Biochemist: What is the starting design, and how does it sit? The target is the Caenorhabditis elegans exosome complex component CSL4 homolog (exos-1): MLAETLVAPGDKVLDAIGEYRMGKGLYEANRRIFASVAGFVNVYGFRDKSDNLVQVIEVRRSEDQLDNELLPFHGAIVTAKVMAVGLRFAKCDIISIGDKVYKKRFSALLPKKKLRPLEPELSEPFKNFVRPNDYILAKVCEDAEIKDKFVLSIAEDELGVVLCRGRFGEPMQKVDWNTVVSTRTGKTEPRKMAKVPQKCTLPTQSVA

The binder is an antibody Fv: VH: EVQLVQSGAEVKKPGESLKISCKASGYSFTSYWIGWVRQMPGKGLEWMGIIYPGDSDTNYAGKFKDQVTISADKSISTAYLQWSSLKASDTAMYYCARFYDNYYSYFDLWGQGTLVTVSS VL: DIQMTQSPSSLSASVGDRVTITCRASQDISSYLNWYQQKPGKAPKLLIYAASSLQSGVPSRFSGSGSGTDFTFTISSLQPEDIATYYCQQEYDYPYTFGQGTKVEIK

Predicted starting complex, target first:
């Protein structure tokens, strides 16, 4: 469940924290992650004092949402949901910028050439990188051919899939930078995963 | 005028080769996908495959992969569907269609169809 | 591949009747669904995209609704020129499969 998803206290958000830092509005029980307040799931990244990319998952209350007049801007780090996978690009909705959740969604395109620093081969299918209903950490950028939509990139190692679900709606767990595994079936799927710091916040019931 | 014009009806025997054409006019041929759709007699529409003429990126539905070849000649704005050895089961109407591919995607322009009849 | 199942496979109705056709996807496709009309002997024509958005030039008696797995296409008042076969098509993930079609006839 990610930024567009409304959750209530006690709703399961993740089966495991993985490499994310646990933000506000969450708690851990039995290695699972639950919402501690009502609100919207949000995932964002920032660089810490040591220049490491940190990815944070949290629940934000509805009154913390951004004014819809503040548009995504070039260079911004956003969380987006993959809505569908086309032939040359994935169709995405921008959900949040930084730690702020938008009141509305902004349509965006993730071109195949923006999946890695080097353009993927024509034979490499888009689904090796992202799939519908994935949540991605992405950078807003420009494209010479795409002028009427926001354009996203996940080419940097710090960017990519941050949350995904399998065929049965089950959470998927990161195996490595290009592979996730189903918590239900044990089968693997390829993804371009966002790199997270090896340090993780220990699971505690502390107040944010 | 924006249109797709297909080659005329074909009557062939099993084992013969065939290449049917779809000529585009009135728009930038290299900037849109062209897809091929089969309709067997009395049956529904089947997505066969699609080509991006700008770089020849081609994708087939699984049942048609290795059964047909989709190609394009951008110098004459023409897409092709080709069989190396026709079977009687290839008897069908074949449409080419331009695929608009953006946030929402659809076939927005269709050729008139080419009837292919394969019989002994 | 995503399977698209239409219901009914055929129907007969009188001029002026409300006609409803359903389309079910084998998985959640959000609102990435199109409706096409194919009149006898003619190429298909796009009527509706994005589940509910009417293509330019399409009469307002045609409408679409739904999201996820269950979609509905409606002709509010059937006209003689609406005799056709109607197809849904998902545009969520390739291959972009069609439903099997629904033939609509006048009684």
């Amino acid at each position: 469940m990610l930024a567009e998803t409304l959750v209530a206290p006690g709703d399961k958000v993740l089966d495991a924290i993985g490499e994310y830092r646990m933000g506000k509005g969450l708690y851990e029980a039995n290695r699972r992650i639950f919402a501690s307040v009502a609100g919207f799931v949000n995932v964002y990244g920032f660089r810490d004092k040591s220049d490491n990319l940190v990815q944070v998952i949290e629940v934000r209350r509805s009154e913390d949402q951004l004014d819809n007049e503040l548009l995504p801007f070039h260079g911004a780090i956003v969380t987006a949901k993959v809505m569908a996978v086309g032939l040359r690009f994935a169709k995405c909705d921008i959900i949040s910028i930084g730690d702020k959740v938008y009141k509305k969604r902004f349509s965006a395109l993730l071109p195949k050439k923006k999946l890695r620093p080097l353009e993927p081969e024509l034979s490499e299918p888009f689904k090796n990188f992202v799939r519908p209903n994935d949540y991605i950490l992405a950078k807003v950028c420009e494209d010479a051919e795409i002028k009427d939509k926001f354009v996203l990139s996940i080419a940097e190692d710090e960017l990519g899939v941050v949350l995904c679900r399998g065929r049965f709606g089950e959470p998927m767990q990161k195996v490595d930078w290009n592979t996730v595994v189903s918590t239900r079936t044990g089968k693997t799927e390829p993804r371009k995963m966002a790199k997270v710091p090896q340090k993780c916040t220990l699971p505690t019931q502390s107040v944010a | 005028e924006v249109q797709l014009v297909q080659s005329g009806a074909e009557v062939k025997k099993p084992g013969e080769s065939l290449k049917i054409s779809c000529k585009a006019s009135g728009y930038s041929f290299t900037s849109y996908w062209i897809g091929w759709v089969r309709q067997m007699p009395g049956k529904g529409l089947e997505w066969m495959g699609i080509i991006y003429p700008g770089d020849s990126d081609t994708n087939y539905a699984g049942k048609f992969k290795d059964q047909v070849t989709i190609s394009a000649d951008k110098s004459i704005s023409t897409a092709y569907l080709q069989w190396s050895s026709l079977k009687a089961s290839d008897t069908a109407m074949y449409y080419c269609a331009r695929f608009y591919d953006n946030y929402y995607s659809y076939f927005d322009l269709w050729g008139q169809g080419t009837l292919v009849t394969v019989s002994s | 591949d995503i399977q698209m199942t239409q219901s009914p496979s055929s129907l007969s109705a009188s001029v002026g009747d409300r006609v409803t056709i359903t389309c079910r996807a084998s998985q959640d496709i959000s609102s990435y669904l199109n409706w096409y009309q194919q009149k006898p002997g003619k190429a298909p024509k796009l009527l509706i995209y994005a589940a509910s958005s009417l293509q330019s030039g399409v009469p307002s008696r045609f409408s679409g609704s739904g999201s996820g797995t269950d979609f509905t296409f409606t002709i509010s008042s059937l006209q003689p020129e609406d005799i056709a076969t109607y197809y849904c098509q998902q545009e969520y993930d390739y291959p972009y499969t069609f439903g099997q079609g629904t033939k609509v006839e006048i009684k």

Structural biologist: All structures and binding effects here are computed and would need testing by experiment. H: and L: mark the heavy and light chains, each numbered sequentially; target residues have no prefix.

Target Leu87 nestles among H:Trp33, H:Ile50, H:Asn59, H:Phe99, L:Tyr94 and L:Tyr96. Next to it, Arg88 forms salt bridges with H:Asp55 and H:Asp57. Lys91 meets CDR-H3, L:Tyr32 and L:Glu91.

Biochemist: What happens with H:Ile50→Tyr/H:Tyr103→Met/L:Tyr96→Asn?

Structural biologist: H:Ile50 and L:Tyr96 touch Leu87, while H:Tyr103 lies against Lys91, Ser107 and Lys149 and hydrogen-bonds to Asp93. The mutant is predicted to bind far worse than the starting design, which remains the parent. No reliable pose emerges. Reshaping the Leu87 pocket and removing the hydroxyl that meets Asp93 could both contribute.

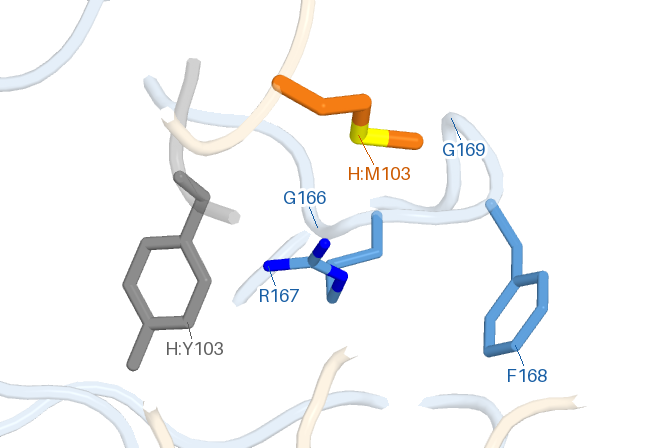
H:Tyr103→Met, with the parent overlaid on the new pose, the old side chain gray, the new one orange, and target Gly166, Arg167, Phe168 and Gly169 blue. Dashes in these pictures mark polar contacts in a single prediction; only those that persist from model to model count as bonds in the text.

Biochemist: And H:Asp101→Trp/H:Tyr103→Arg/L:Tyr92→Ile?

Structural biologist: H:Asp101 touches Phe89, H:Tyr103 bonds to Asp93, and L:Tyr92 contacts Ala84, Val85, Pro132 and Asn133. This combination is predicted to impair binding, though with some doubt. The tryptophan reaches Phe89, Lys91 and Leu109, but the hydrogen bonds to Asp93 and Asn133 disappear. The arginine also sits near Lys149, where like charges may repel.

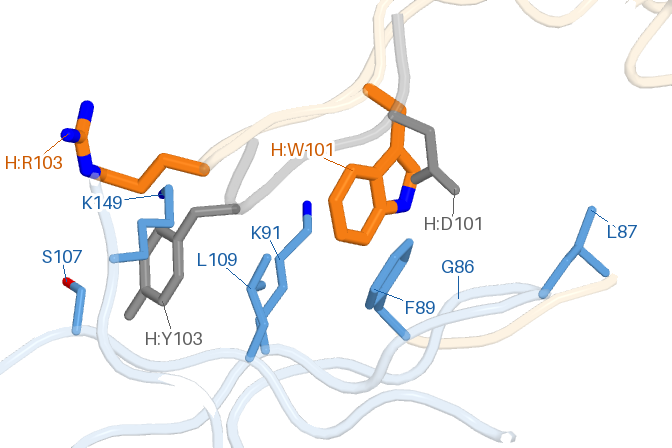
H:Tyr103→Arg/H:Asp101→Trp with target Phe89, Lys91, Leu109 and Lys149.

Biochemist: What about H:Gly54→Arg/H:Leu109→Tyr/L:Tyr32→Trp/L:Asp93→Glu/L:Tyr94→Thr?

Structural biologist: L:Tyr32 rests on Met83, Ala84 and Lys91, L:Tyr94 touches Leu87, and L:Asp93 grazes Val85. Neither heavy-chain residue has a lasting contact. The mutant is predicted to bind better and becomes the parent. H:Arg54 gains a salt bridge to Glu145, L:Trp32 and L:Thr94 keep their predecessors' partners, and the other two do not engage the target. The new charge pair may help, but no single mutation can be credited.

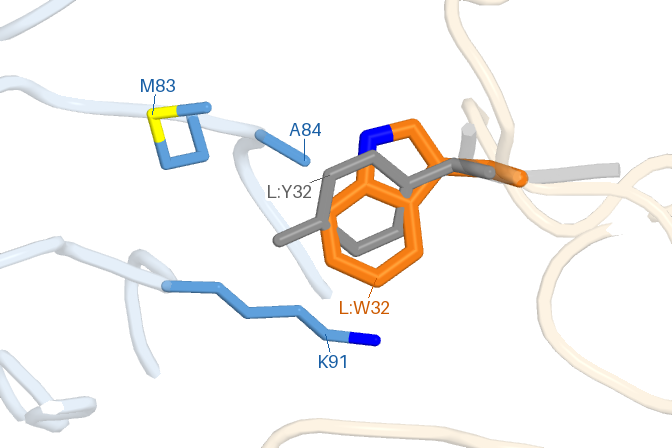
L:Tyr32→Trp with target Met83, Ala84 and Lys91.

Biochemist: What does H:Asp101→Glu do?

Structural biologist: The aspartate, in CDR-H3, touches Phe89. Lengthening it is predicted to leave binding about the same, so the parent stays. Glutamate reaches far enough to hydrogen-bond to the backbone of Leu87 and Arg88, yet those extra contacts bring no evident benefit here.

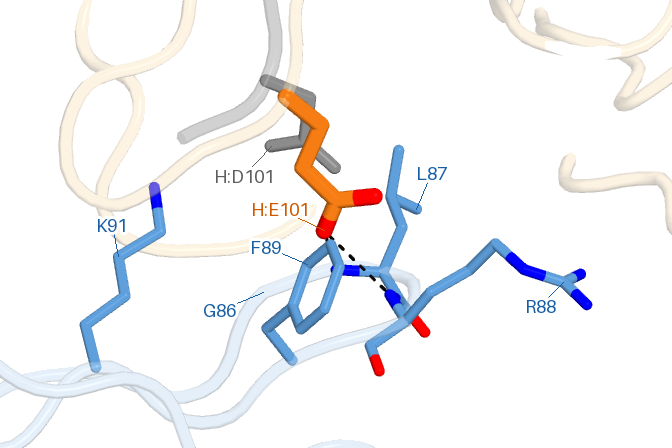
H:Asp101→Glu with target Leu87, Arg88 and Phe89.

Biochemist: How does H:Ser105→Asn/L:Trp32→Tyr fare?

Structural biologist: The serine hydrogen-bonds to Lys91, and the tryptophan covers Met83, Ala84 and Lys91. The pair is predicted to be severely damaging and is dropped. The pose is too uncertain to read contacts from. Both positions border Lys91, so its surroundings may be disturbed.

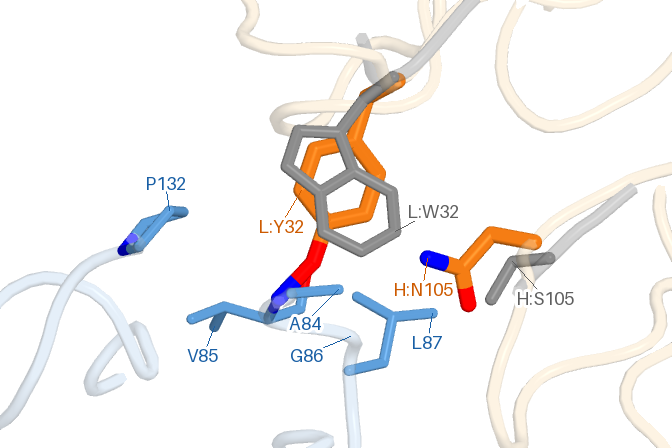
L:Trp32→Tyr/H:Ser105→Asn, with the parent overlaid on the new pose, and target Ala84, Val85, Leu87 and Pro132.

Biochemist: And H:Asp101→Glu/H:Ser105→Asn/L:Trp32→Tyr?

Structural biologist: In the parent, the aspartate touches Phe89 and the other two flank Lys91. Together these mutations are predicted to improve binding, and all three carry forward. H:Glu101 hydrogen-bonds to the backbone of Leu87, Arg88 and Phe89. H:Asn105 and H:Asn102 bond to Lys91, and L:Tyr32 covers the same patch as the tryptophan. Arg88 trades its salt bridges with H:Asp55 and H:Asp57 for a hydrogen bond with H:Tyr52, and lies near the like-charged H:Arg54.

Only the glutamate separates this mutant from the previous one, although it made no difference alone. Perhaps its hold on the target backbone steadies CDR-H3 enough to accommodate the other changes.

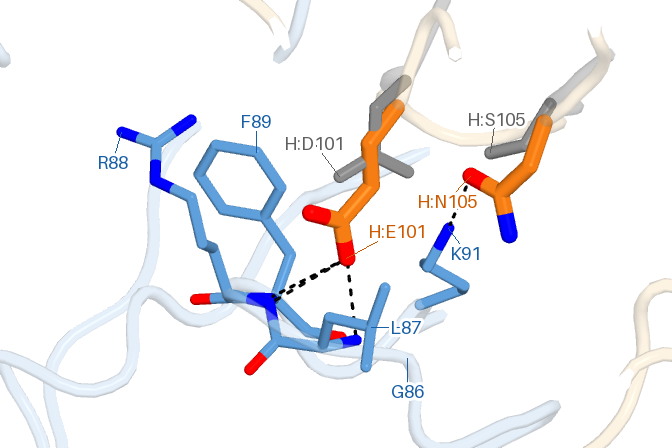
H:Asp101→Glu/H:Ser105→Asn with target Leu87, Arg88, Phe89 and Lys91.

Biochemist: What comes of L:Tyr96→Gly?

Structural biologist: This CDR-L3 ring leans on Leu87. Its removal is predicted to be tolerated, without a gain, so the parent stands. Glycine makes no stable contact, and H:Phe99 loses Leu87 as well. H:Arg54 lets go of Glu145, while H:Asp55 regains Arg88 and H:Tyr103 reaches Cys92. Those gains may compensate, or this side of the pocket may matter little.

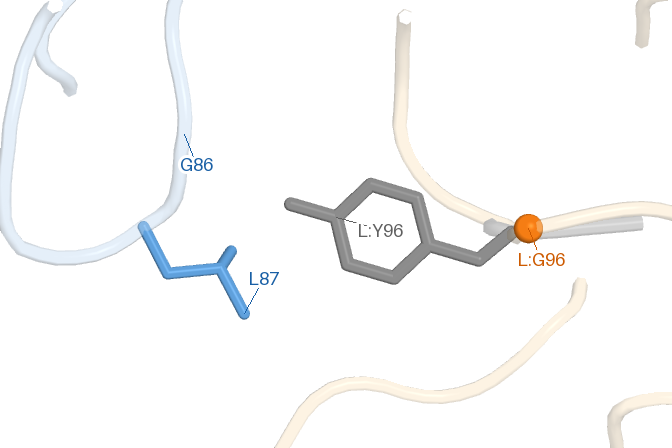
L:Tyr96→Gly with target Gly86 and Leu87.

Biochemist: How about H:Asp57→Glu?

Structural biologist: In this parent, the CDR-H2 aspartate has no persistent partner. The mutant is predicted to bind about equally well and is not kept. Glutamate forms salt bridges with Arg88 and Lys112, and H:Asp55 pairs with Arg88, while H:Tyr52 loses its hydrogen bond. The charge pairs may only just repay the cost of shedding water.

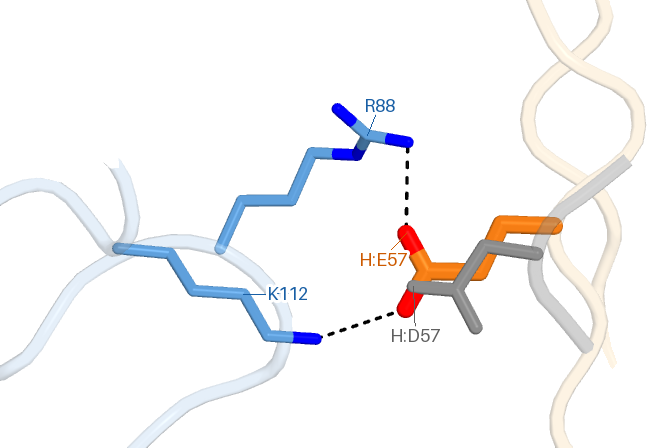
H:Asp57→Glu with target Arg88 and Lys112.

Biochemist: And H:Tyr104→Phe?

Structural biologist: That tyrosine does not consistently touch the target. The mutation is predicted to be neutral, leaving the parent in place. Phenylalanine makes no lasting contact either, suggesting that the hydroxyl is dispensable.

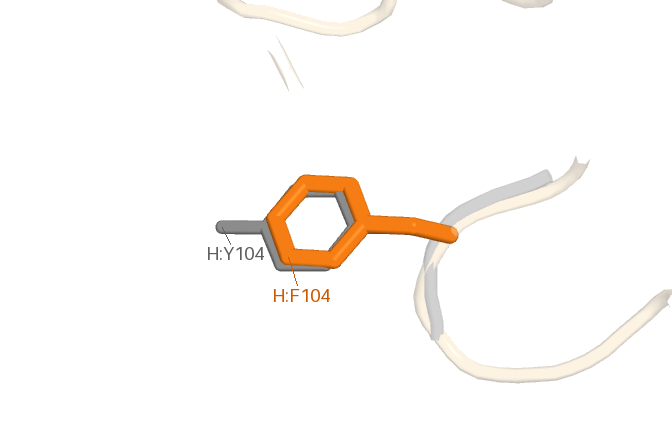
H:Tyr104→Phe, with no target residue near enough to show.

Biochemist: What happens with L:Tyr32→Phe?

Structural biologist: This CDR-L1 tyrosine lies over Met83, Ala84 and Lys91. The change is predicted to be slightly advantageous, making this the new parent. Phenylalanine keeps all three contacts. H:Tyr103 gains a backbone hydrogen bond to Lys91, and H:Glu101 loses its bond to Phe89. A plain ring may better suit the largely nonpolar surface of methionine, alanine and the lysine's carbon chain.

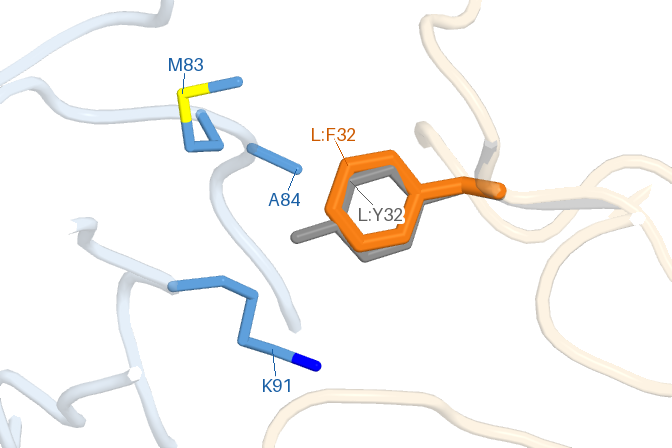
L:Tyr32→Phe with target Met83, Ala84 and Lys91.

Biochemist: What does H:Asn105→Ser do?

Structural biologist: The asparagine hydrogen-bonds to Lys91. Reverting it is predicted to make little difference, so asparagine stays. Serine supplies the same bond, which probably explains why either serves here, despite some shifting of contacts elsewhere.

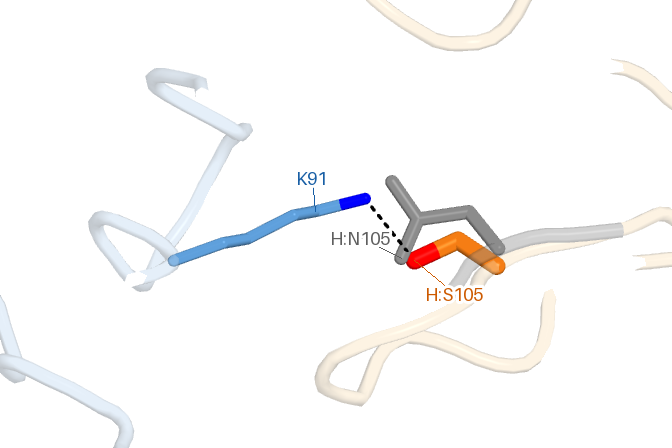
H:Asn105→Ser with target Lys91.

Biochemist: And H:Tyr52→Glu/H:Asn105→Asp?

Structural biologist: The tyrosine rests against Arg88, and the asparagine bonds to Lys91. The mutant is predicted to bind much like the parent and is set aside. Both contacts become salt bridges, but H:Arg54 loses Glu145 and L:Thr94 loses Leu87. Again, adding charge pairs seems merely to exchange one set of interactions for another.

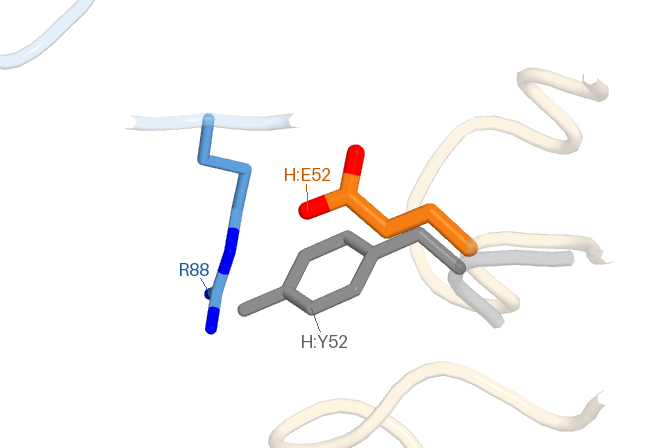
H:Tyr52→Glu with target Arg88.

Biochemist: How does H:Arg54→Gly/L:Phe32→Tyr/L:Gln55→Glu fare?

Structural biologist: The arginine pairs with Glu145, the phenylalanine covers Met83, Ala84 and Lys91, and the glutamine has no regular target partner. The set is predicted to be tolerated, with no advantage, so the parent is unchanged. The Glu145 bridge goes, tyrosine keeps the ring's contacts, and L:Glu55 makes none. Renewed bonds from H:Asp55 to Arg88 and H:Glu101 to Phe89 may offset the loss.

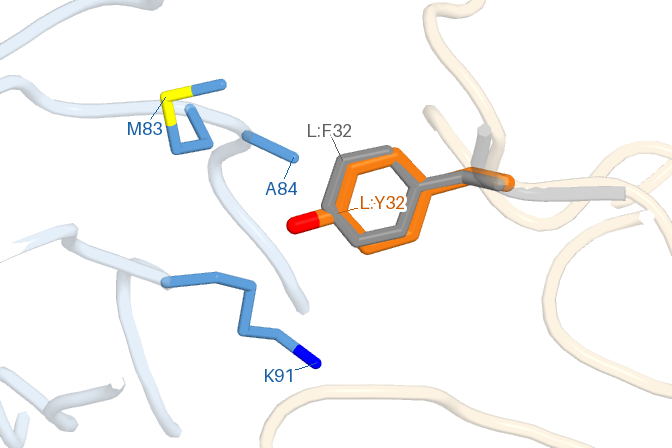
L:Phe32→Tyr with target Met83, Ala84 and Lys91.

Biochemist: What about H:Arg54→Gly/L:Phe32→Tyr?

Structural biologist: As before, these residues meet Glu145 and the Met83 patch, respectively. This mutant is predicted to bind slightly worse and is not kept. Contacts shift much as in the previous mutant, except that tyrosine also loses Met83. That fits a mild preference for phenylalanine, though the missing arginine could contribute. The contacts do not explain how L:Glu55 would erase the small deficit.

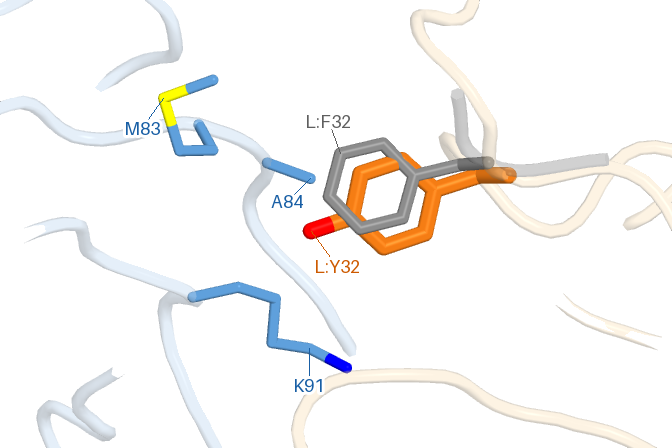
L:Phe32→Tyr beside target Met83, Ala84 and Lys91.

Biochemist: Which design comes out best overall?

Structural biologist: The one carrying H:Gly54→Arg/H:Asp101→Glu/H:Ser105→Asn/H:Leu109→Tyr/L:Tyr32→Phe/L:Asp93→Glu/L:Tyr94→Thr. It is predicted to bind far better than the starting design, with a confidently modelled interface. Its sequence is: VH: EVQLVQSGAEVKKPGESLKISCKASGYSFTSYWIGWVRQMPGKGLEWMGIIYPRDSDTNYAGKFKDQVTISADKSISTAYLQWSSLKASDTAMYYCARFYENYYNYFDYWGQGTLVTVSS VL: DIQMTQSPSSLSASVGDRVTITCRASQDISSFLNWYQQKPGKAPKLLIYAASSLQSGVPSRFSGSGSGTDFTFTISSLQPEDIATYYCQQEYETPYTFGQGTKVEIK

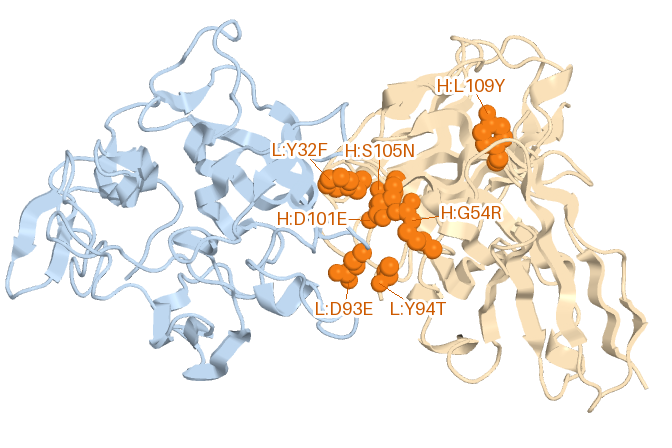
The whole final complex, with the target pale blue, the binder pale orange and side chains that differ from the start as orange spheres.

Biochemist: So what does this target want from a binder?

Structural biologist: The predictions favor a largely hydrophobic pocket around Leu87, including H:Trp33, H:Ile50 and H:Phe99, and a glutamate at H:101 that reaches the backbone of that target loop. Around Lys91, they favor a small hydrogen-bond acceptor at H:105, a ring at L:32, with phenylalanine slightly ahead of tyrosine, and H:Tyr103 bonding to Asp93.

They argue for caution in replacing H:Tyr103, including with a positive charge near Lys149, although it was never changed alone. They also disfavor combining H:Asn105 and L:Tyr32 without H:Glu101. Extra salt bridges to Arg88 or Lys91 bring no clear predicted gain, so how the residues fit together appears to matter more than how many charges they pair.